Q: The target is an ABM domain-containing protein from unclassified Nitrospirota: MFAGFQTFECKQGKKFEMVMLWNSAILPELAKQSGCKGGLLLVDPESNKCMGIELWDDDVAASSFDTNGSFQKLAAKLTPVVTAPPERRQLQVMAQNVTQGT

The starting nanobody, numbered sequentially along its chain, is: QVQLVESGGGSVQAGGSLRLSCAASGSTFIILSAGWFRQAPGKEREGVAALRNSDGTTYYANSVKGRFTVSLDNAKNTVYLQMNSLKPEDTALYYCAATPTFLDPRLNKGIKIYWGQGTQVTVSA

Modelled complex:
């Protein structure tokens, strides 16, 4: 299993708009991506720092999300609510206890 | 392609309750996410409550948690905000917001948040 890991900063006062866009535009499109196992938005309650996590069956699925332009299209939807484009890194999941759907 | 119209604002004394409604109309759509925002005079607009329609997950600002409840009636395409135990600091112009997905996929380019015009809530001491 592989993960996409994004870091970005939410514009001041835009956290609820970020949550609305994530729930309505980002998560549904992730669910359509081949090999996507889910995604998370993490928001630091004490700052404007945010993290996005997407989970993938394998490294090919995770890499294709970036190289096929899908990540860039989804990241562009966040432009009104972030201070700069999200930075994405691909990481291997080496330990987990997250329940997988049947 | 969607219009949001808020209603239910008004004046109330502290400790009172109001229920805001937001009717969504337009091209055929499903609401994916909805929210309520408010703007007091001289302040920036702030988020109050949000709802994810797929599983009913709700989010609240700390200042309203336990007092306000957001809900969505999918059959009427209407978003509600139940406001209880109102305080003078809740006085603001309240805006409904929604992110639809349209049945016609040509309307879904650049999915964005749609905003209502706002309804005034005034809470007197």
């Amino acid at each position: 299993m592989f993960a996409g890991f994004q870091t970005f900063e939410c514009k001041q006062g835009k956290k609820f708009e970020m949550v609305m866009l994530w729930n309505s535009a980002i998560l549904p499109e992730l669910a359509k991506q081949s090999g996507c196992k889910g995604g998370l938005l993490l928001v630091d309650p004490e700052s404007n720092k945010c993290m996005g996590i997407e989970l993938w069956d394998d490294d090919v699925a995770a890499s294709s999300f970036d190289t096929n332009g899908s990540f860039q299209k989804l990241a562009a939807k966040l432009t009104p609510v972030v201070t700069a484009p999200p930075e994405r890194r691909q990481l291997q999941v080496m330990a987990q206890n997250v329940t997988q759907g049947t | 392609q969607v219009q949001l119209v808020e209603s239910g604002g008004g004046s109330v004394q502290a400790g009172g309750s109001l229920r805001l409604s937001c009717a969504a109309s337009g091209s055929t759509f499903i609401i994916l996410s909805a929210g309520w925002f408010r703007q007091a005079p001289g302040k920036e607009r702030e988020g109050v409550a949000a709802l994810r329609n797929s599983d009913g997950t709700t989010y609240y600002a700390n200042s309203v948690k336990g007092r306000f409840t957001v809900s969505l009636d999918n059959a009427k395409n209407t978003v509600y905000l139940q406001m209880n135990s109102l305080k003078p600091e809740d006085t603001a112009l309240y805006y409904c917001a929604a992110t639809p997905t349209f049945l016609d996929p040509r309307l879904n380019k650049g999915i964005k948040i749609y905003w209502g015009q706002g309804t005034q809530v005034t809470v007197s001491a």

Every structure here, and every verdict on whether binding rises, falls or holds, is computed rather than measured.

Would Tyr59→Arg in CDR2, with Ala97→Val and Ile113→Glu in CDR3, likely compromise the binder's hold on the target?

A: Yes, the predicted hold weakens, and no reliable pose emerges. In the parent, Tyr59 touches target Val19 and hydrogen-bonds to Asn23, Ala97 meets target Met20, and Ile113 lies against target Glu17, Met20 and Leu21. Glutamate may suit that acidic and greasy patch poorly, but the edits cannot be judged separately.

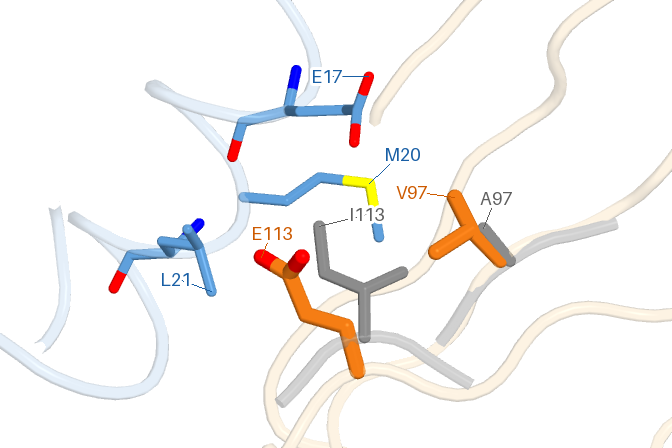
Ile113→Glu and Ala97→Val are overlaid on the parent's pose near Glu17, Met20 and Leu21, with old side chains gray, new ones orange and target residues blue. Here and below, any dashes link polar atoms that lie close in one sampled model; some don't hold up in repeat predictions, and the text doesn't count them.

Q: Does Ile113→Val alone compromise binding relative to the parent?

A: Yes, severely, by prediction. Valine is only one carbon shorter, yet the binder cannot be placed with confidence. Isoleucine's reach may be needed to cover target Glu17, Met20 and Leu21.

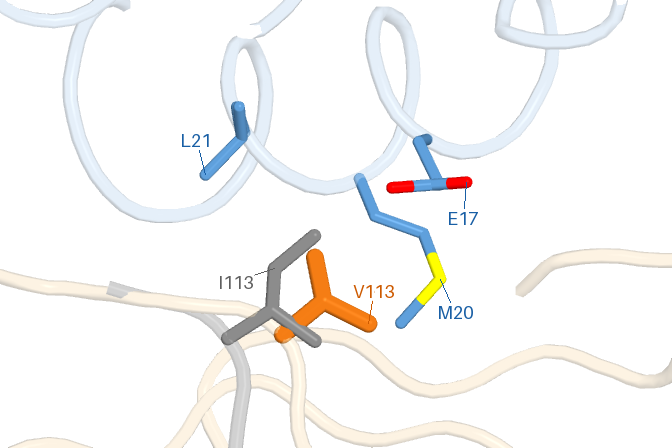
Ile113→Val is shown with target Glu17, Met20 and Leu21.

Q: Will the target be bound less tightly after Ser33→Gly in CDR1?

A: Yes, less tightly in the model, with no dependable pose. Ser33 rests against target Met20. Glycine removes that side chain and may also loosen the loop.

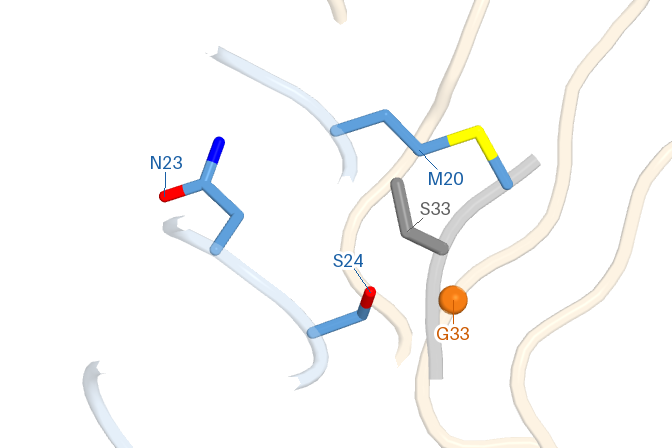
Ser33→Gly is shown with target Met20, Asn23 and Ser24.

Q: Does Ser33→Thr undermine what the parent already does well?

A: No, it is predicted to build on it. Thr33 keeps the contact with target Met20 and adds a hydrogen bond to Ser24. Its extra methyl group plausibly steadies the hydroxyl toward that partner. This variant becomes the parent.

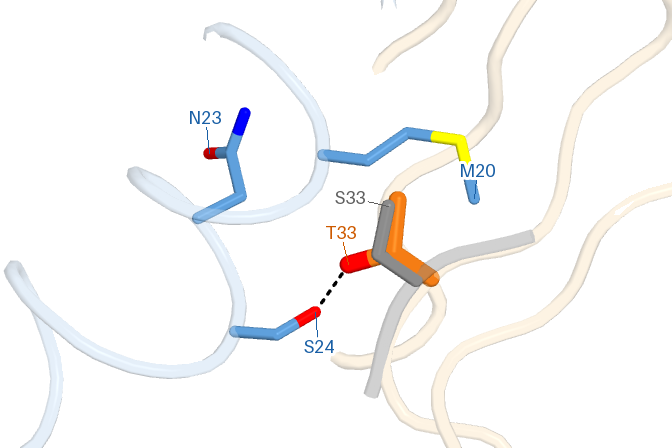
Ser33→Thr is shown with target Met20, Asn23 and Ser24.

Q: Would Thr99→His in CDR3 likely loosen the binder's hold?

A: Yes, the computed hold is far weaker. Thr99 both touches and hydrogen-bonds to target Ser24, while the histidine variant finds no convincing pose. A ring is probably a poor replacement for a compact hydroxyl-bearing side chain so near the helix.

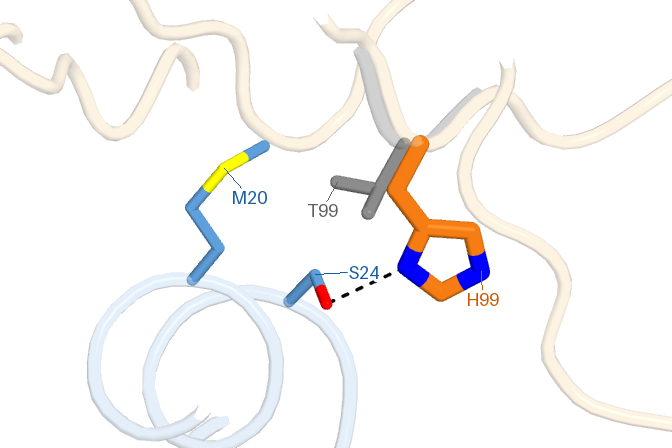
Thr99→His is shown with target Met20 and Ser24.

Q: Do Gly35→Arg in CDR1, Tyr59→Thr and Ala98→Pro in CDR3 together compromise binding?

A: Yes, predicted binding falls steeply, and the pose becomes uncertain. Gly35 and Ala98 only graze target Met20, while Tyr59 engages target Val19 and Asn23. Arginine could crowd the interface and proline could distort the backbone, though neither is isolated here.

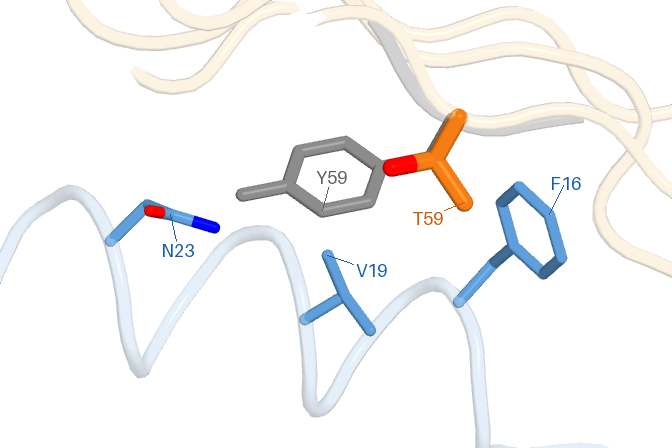
Tyr59→Thr is overlaid on the parent's pose near target Phe16, Val19 and Asn23.

Q: Will the target be bound less tightly after Thr33→His?

A: Yes, much less tightly, the prediction says. No trustworthy arrangement replaces threonine's contact with target Met20 and bond to Ser24. With glycine also unfavorable, this position seems to want a small side chain with a hydroxyl.

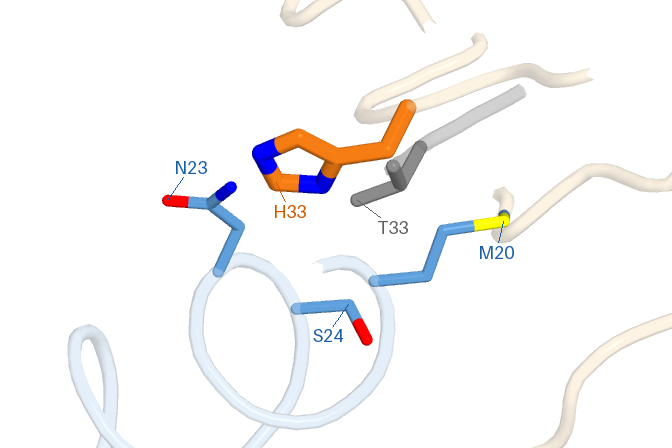
Thr33→His is shown with target Met20, Asn23 and Ser24.

Q: Do Ala97→Ile, Thr99→Phe and Ile113→Thr undermine the parent's strengths?

A: Yes, heavily in the model, leaving no credible pose. The edits add bulk beside target Met20, remove the hydroxyl bonded to target Ser24, and shorten the side chain covering target Glu17, Met20 and Leu21. Any of these could contribute.

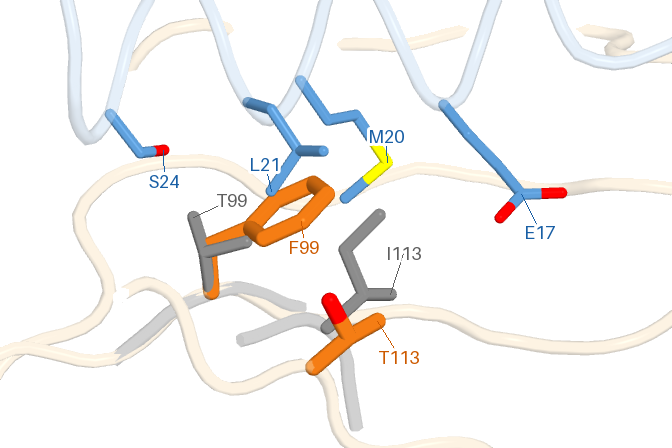
Thr99→Phe and Ile113→Thr are overlaid on the parent's pose near target Glu17, Met20, Leu21 and Ser24.

Q: Would Ala50→Trp in CDR2 likely compromise the hold?

A: Yes, the expected loss is large. Ala50 sits against target Phe16. Two aromatic rings might seem natural partners, but the variant has no reliable placement, suggesting too little room for tryptophan.

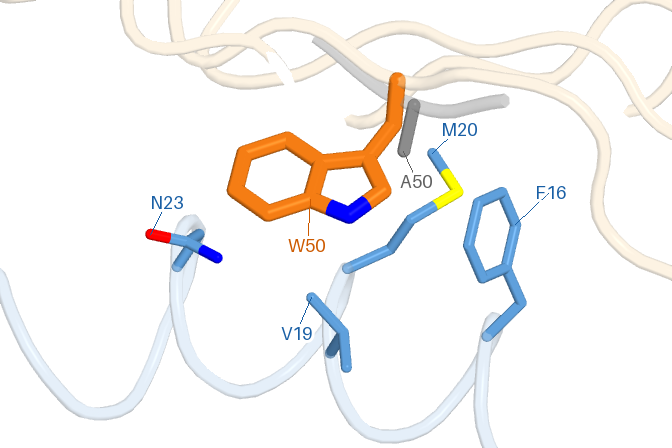
Ala50→Trp is shown with target Phe16, Val19, Met20 and Asn23.

Q: Do Leu32→Phe in CDR1, Tyr59→Phe and Thr99→Glu compromise binding relative to the parent?

A: Yes, the modelled drop is severe, and the pose is unresolved. Leu32 and Thr99 both meet target Ser24, and both grow larger, while Tyr59 loses the hydroxyl that can bond to target Asn23. Their separate effects are unknown.

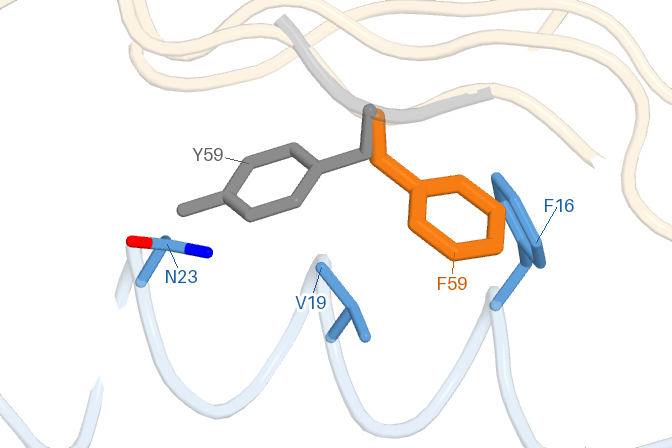
Tyr59→Phe is overlaid on the parent's pose near target Phe16, Val19 and Asn23.

Q: Will the target be bound less tightly after Ala50→Met?

A: Yes, predicted binding is weaker. Met50 keeps target Phe16 and reaches Val19, and binder Thr99 now touches target Met20. However, Thr33 and Thr99 both lose their hydrogen bonds to target Ser24. The longer side chain may shift the binder, trading those bonds for nonpolar contact.

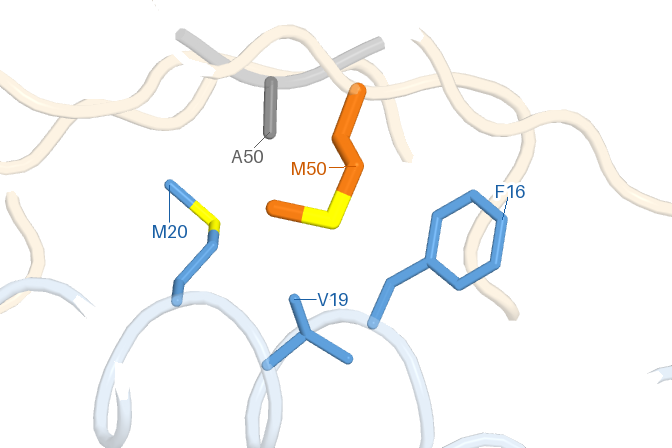
Ala50→Met is shown with target Phe16, Val19 and Met20.

Q: Does Leu32→His, with Ile111→His and Ile113→Arg in CDR3, undermine the parent?

A: Yes, greatly, as computed, and no clear pose remains. In the parent, Leu32 meets target Ser24, Ile111 meets target Ser24 and Ala25, and Ile113 covers target Glu17, Met20 and Leu21. Arginine could in principle pair with Glu17, but making all these hydrophobic residues polar probably sacrifices too much packing.

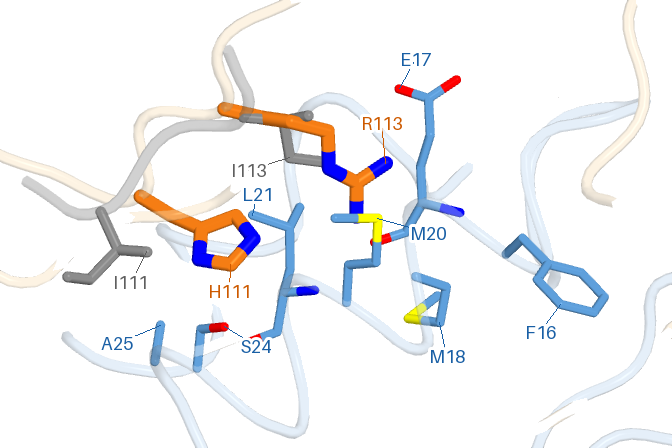
Ile111→His and Ile113→Arg are overlaid on the parent's pose near target Glu17, Met20, Leu21, Ser24 and Ala25.

Q: Would Ala34→Met in CDR1, Tyr59→Ile and Ala97→Leu likely compromise the hold?

A: Yes, the predicted hold is much poorer, without a believable pose. Ala34 brushes target Met20 and Ala97 presses on it, so enlarging both may overcrowd that area. Isoleucine also cannot make tyrosine's bond to target Asn23, which leaves the cause open.

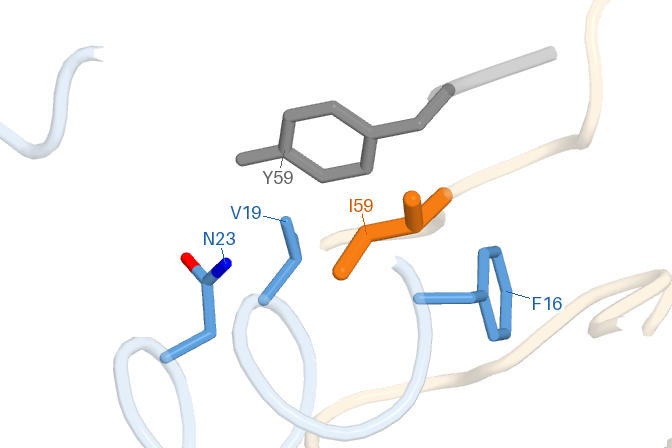
Tyr59→Ile is shown with target Phe16, Val19 and Asn23.

Q: Does Gly35→Thr on its own compromise binding?

A: Yes, a large decline is predicted, and the binder's placement is unclear. Gly35 makes only glancing contact with target Met20, but its value may be the space it leaves, which even threonine would intrude on.

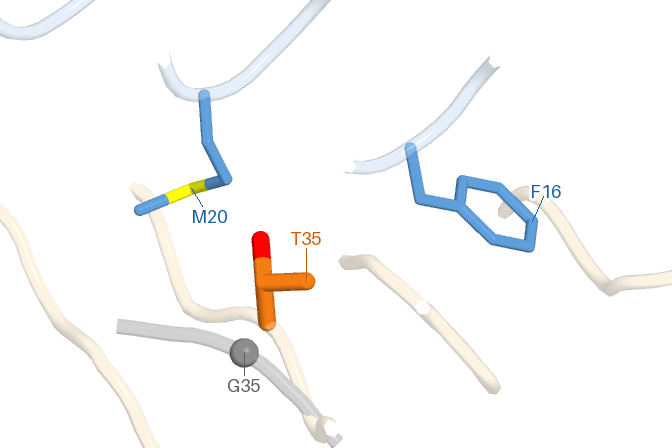
Gly35→Thr is shown with target Phe16 and Met20.

Q: Will the target be bound less tightly after Ala50→Glu?

A: Yes, less tightly by computation. Where alanine meets only target Phe16, Glu50 also touches Val19 and Met20 and hydrogen-bonds to the Met20 backbone. Binder framework residue Arg45 gains a salt bridge with target Glu17, while Thr33 loses contact with target Met20. Burying a charge among nonpolar side chains may cost more than the additions repay.

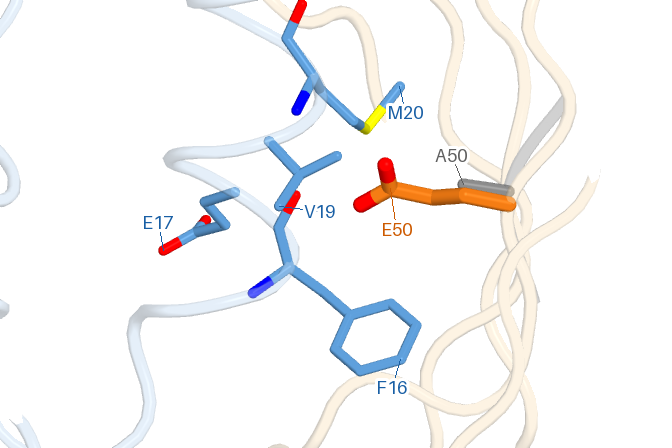
Ala50→Glu is shown with target Phe16, Glu17, Val19 and Met20.

Q: Do Ala50→Thr, Arg52→Lys and Tyr59→Gln, all in CDR2, undermine what the parent does well?

A: No, they are predicted to improve on it greatly, and this variant becomes the parent. Thr50 extends alanine's contact with target Phe16 to Val19 and Met20, and binder Thr99 gains contact with target Met20. Lys52 still touches target Asn23 but lacks arginine's hydrogen bond to it. Gln59 gives up tyrosine's bond there too, and only skims target Phe16 and Val19.

Those bonds therefore seem dispensable in this combination. Compact, uncharged threonine may fill a space that larger residues fit poorly, but no single edit can take the credit.

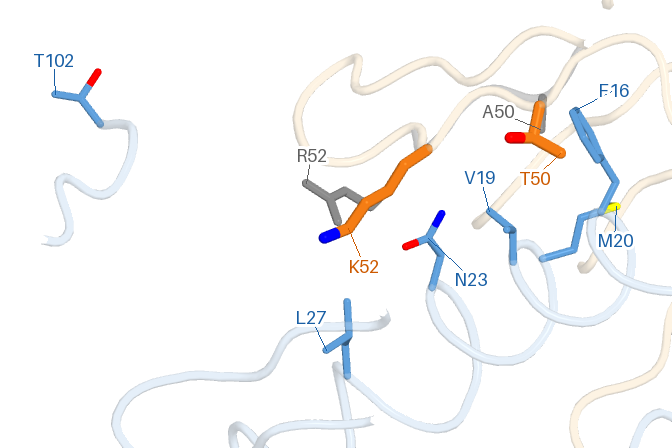
Ala50→Thr and Arg52→Lys are shown with target Phe16, Val19, Met20 and Asn23.

Q: Would Thr33→Ser and Thr50→Ala, with Pro100→Val in CDR3, likely compromise the hold?

A: Yes, the modelled hold slackens. Ser33 still touches target Met20 and bonds to its backbone, but loses Asn23 and the bond to Ser24. Ala50 keeps only target Phe16. Binder Thr99 loses target Met20, and Ile111 loses target Ser24. Neither residue at position 100 contacts the target consistently. The result fits a role for the threonines, although the proline edit could matter indirectly.

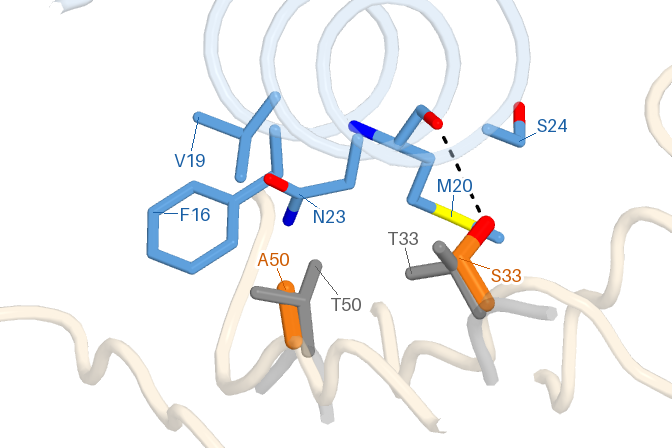
Thr33→Ser and Thr50→Ala are shown with target Phe16, Val19, Met20, Asn23 and Ser24.

Q: Does Ile113→Met compromise binding relative to the parent?

A: Yes, it is expected to. Methionine covers the same target residues, Glu17, Met20 and Leu21, but the fit changes elsewhere. Binder Thr33 now touches target Ser24 without hydrogen-bonding, Thr50 loses target Val19, and Thr99 loses target Met20. Given the valine result, isoleucine's combination of length and branching may be what seats the binder.

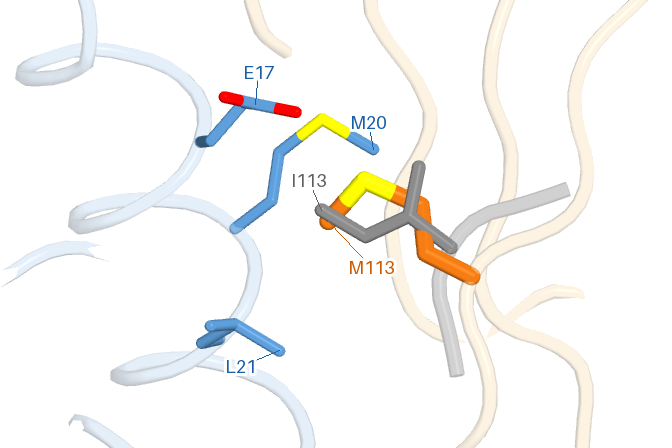
Ile113→Met is shown with target Glu17, Met20 and Leu21.

Q: Will the target be bound less tightly after Thr99→Ser?

A: Yes, the prediction is for looser binding. Thr99 sits against target Met20 and Ser24 and hydrogen-bonds to the latter, whereas serine hardly reaches either. Binder Thr33 loses its bond to target Ser24 as well. A hydroxyl alone appears insufficient, and threonine's methyl probably helps hold it in place.

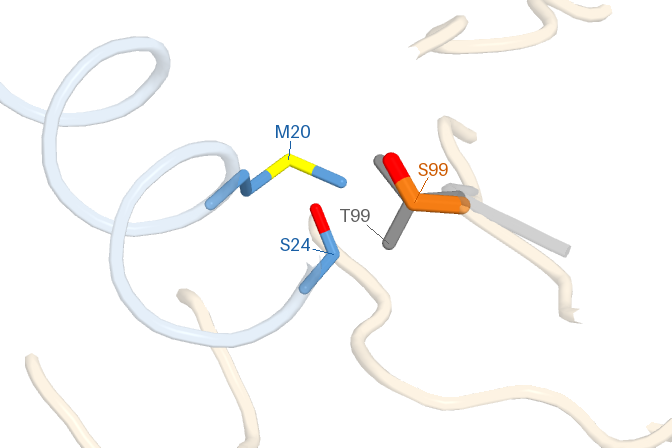
Thr99→Ser is shown with target Met20 and Ser24.

Q: Which design comes out best overall?

A: The one carrying Ser33→Thr, Ala50→Thr, Arg52→Lys and Tyr59→Gln. It is predicted to bind far better than the starting nanobody, though confidence in its interface is only moderate.

Its sequence is: QVQLVESGGGSVQAGGSLRLSCAASGSTFIILTAGWFRQAPGKEREGVATLKNSDGTTQYANSVKGRFTVSLDNAKNTVYLQMNSLKPEDTALYYCAATPTFLDPRLNKGIKIYWGQGTQVTVSA

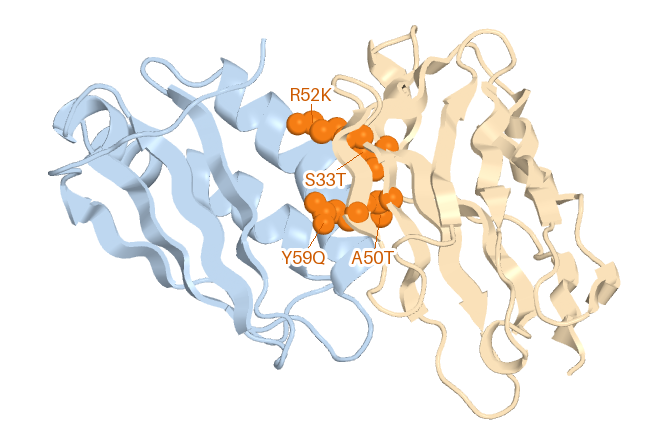
The whole final complex shows the target in pale blue, the binder in pale orange and the side chains that differ from the start as orange spheres.

Q: What does this target want from a binder?

A: The predictions favor a snug fit around the target's helical surface from Phe16 to Ala25, centered on Met20. On the binder, they favor threonines at 33 and 99, which touch target Met20 and hydrogen-bond to Ser24, and isoleucine at 113 against target Glu17, Met20 and Leu21. Thr50, facing target Phe16, Val19 and Met20, is favored in company with Lys52 and Gln59.

Binder Leu32 and Ile111 add hydrophobic cover near target Ser24, and Ala97 meets target Met20, though none is varied alone. The unedited framework residues Phe37 and Trp115 both lie against target Glu17, with Phe37 also reaching Phe16 and Met20.

The predictions argue against replacing binder Gly35, putting histidine at 33 or 99, placing long, bulky or acidic side chains at 50, and trimming 33, 99 or 113. Added contacts seem to help only when the existing fit around target Met20 and Ser24 survives.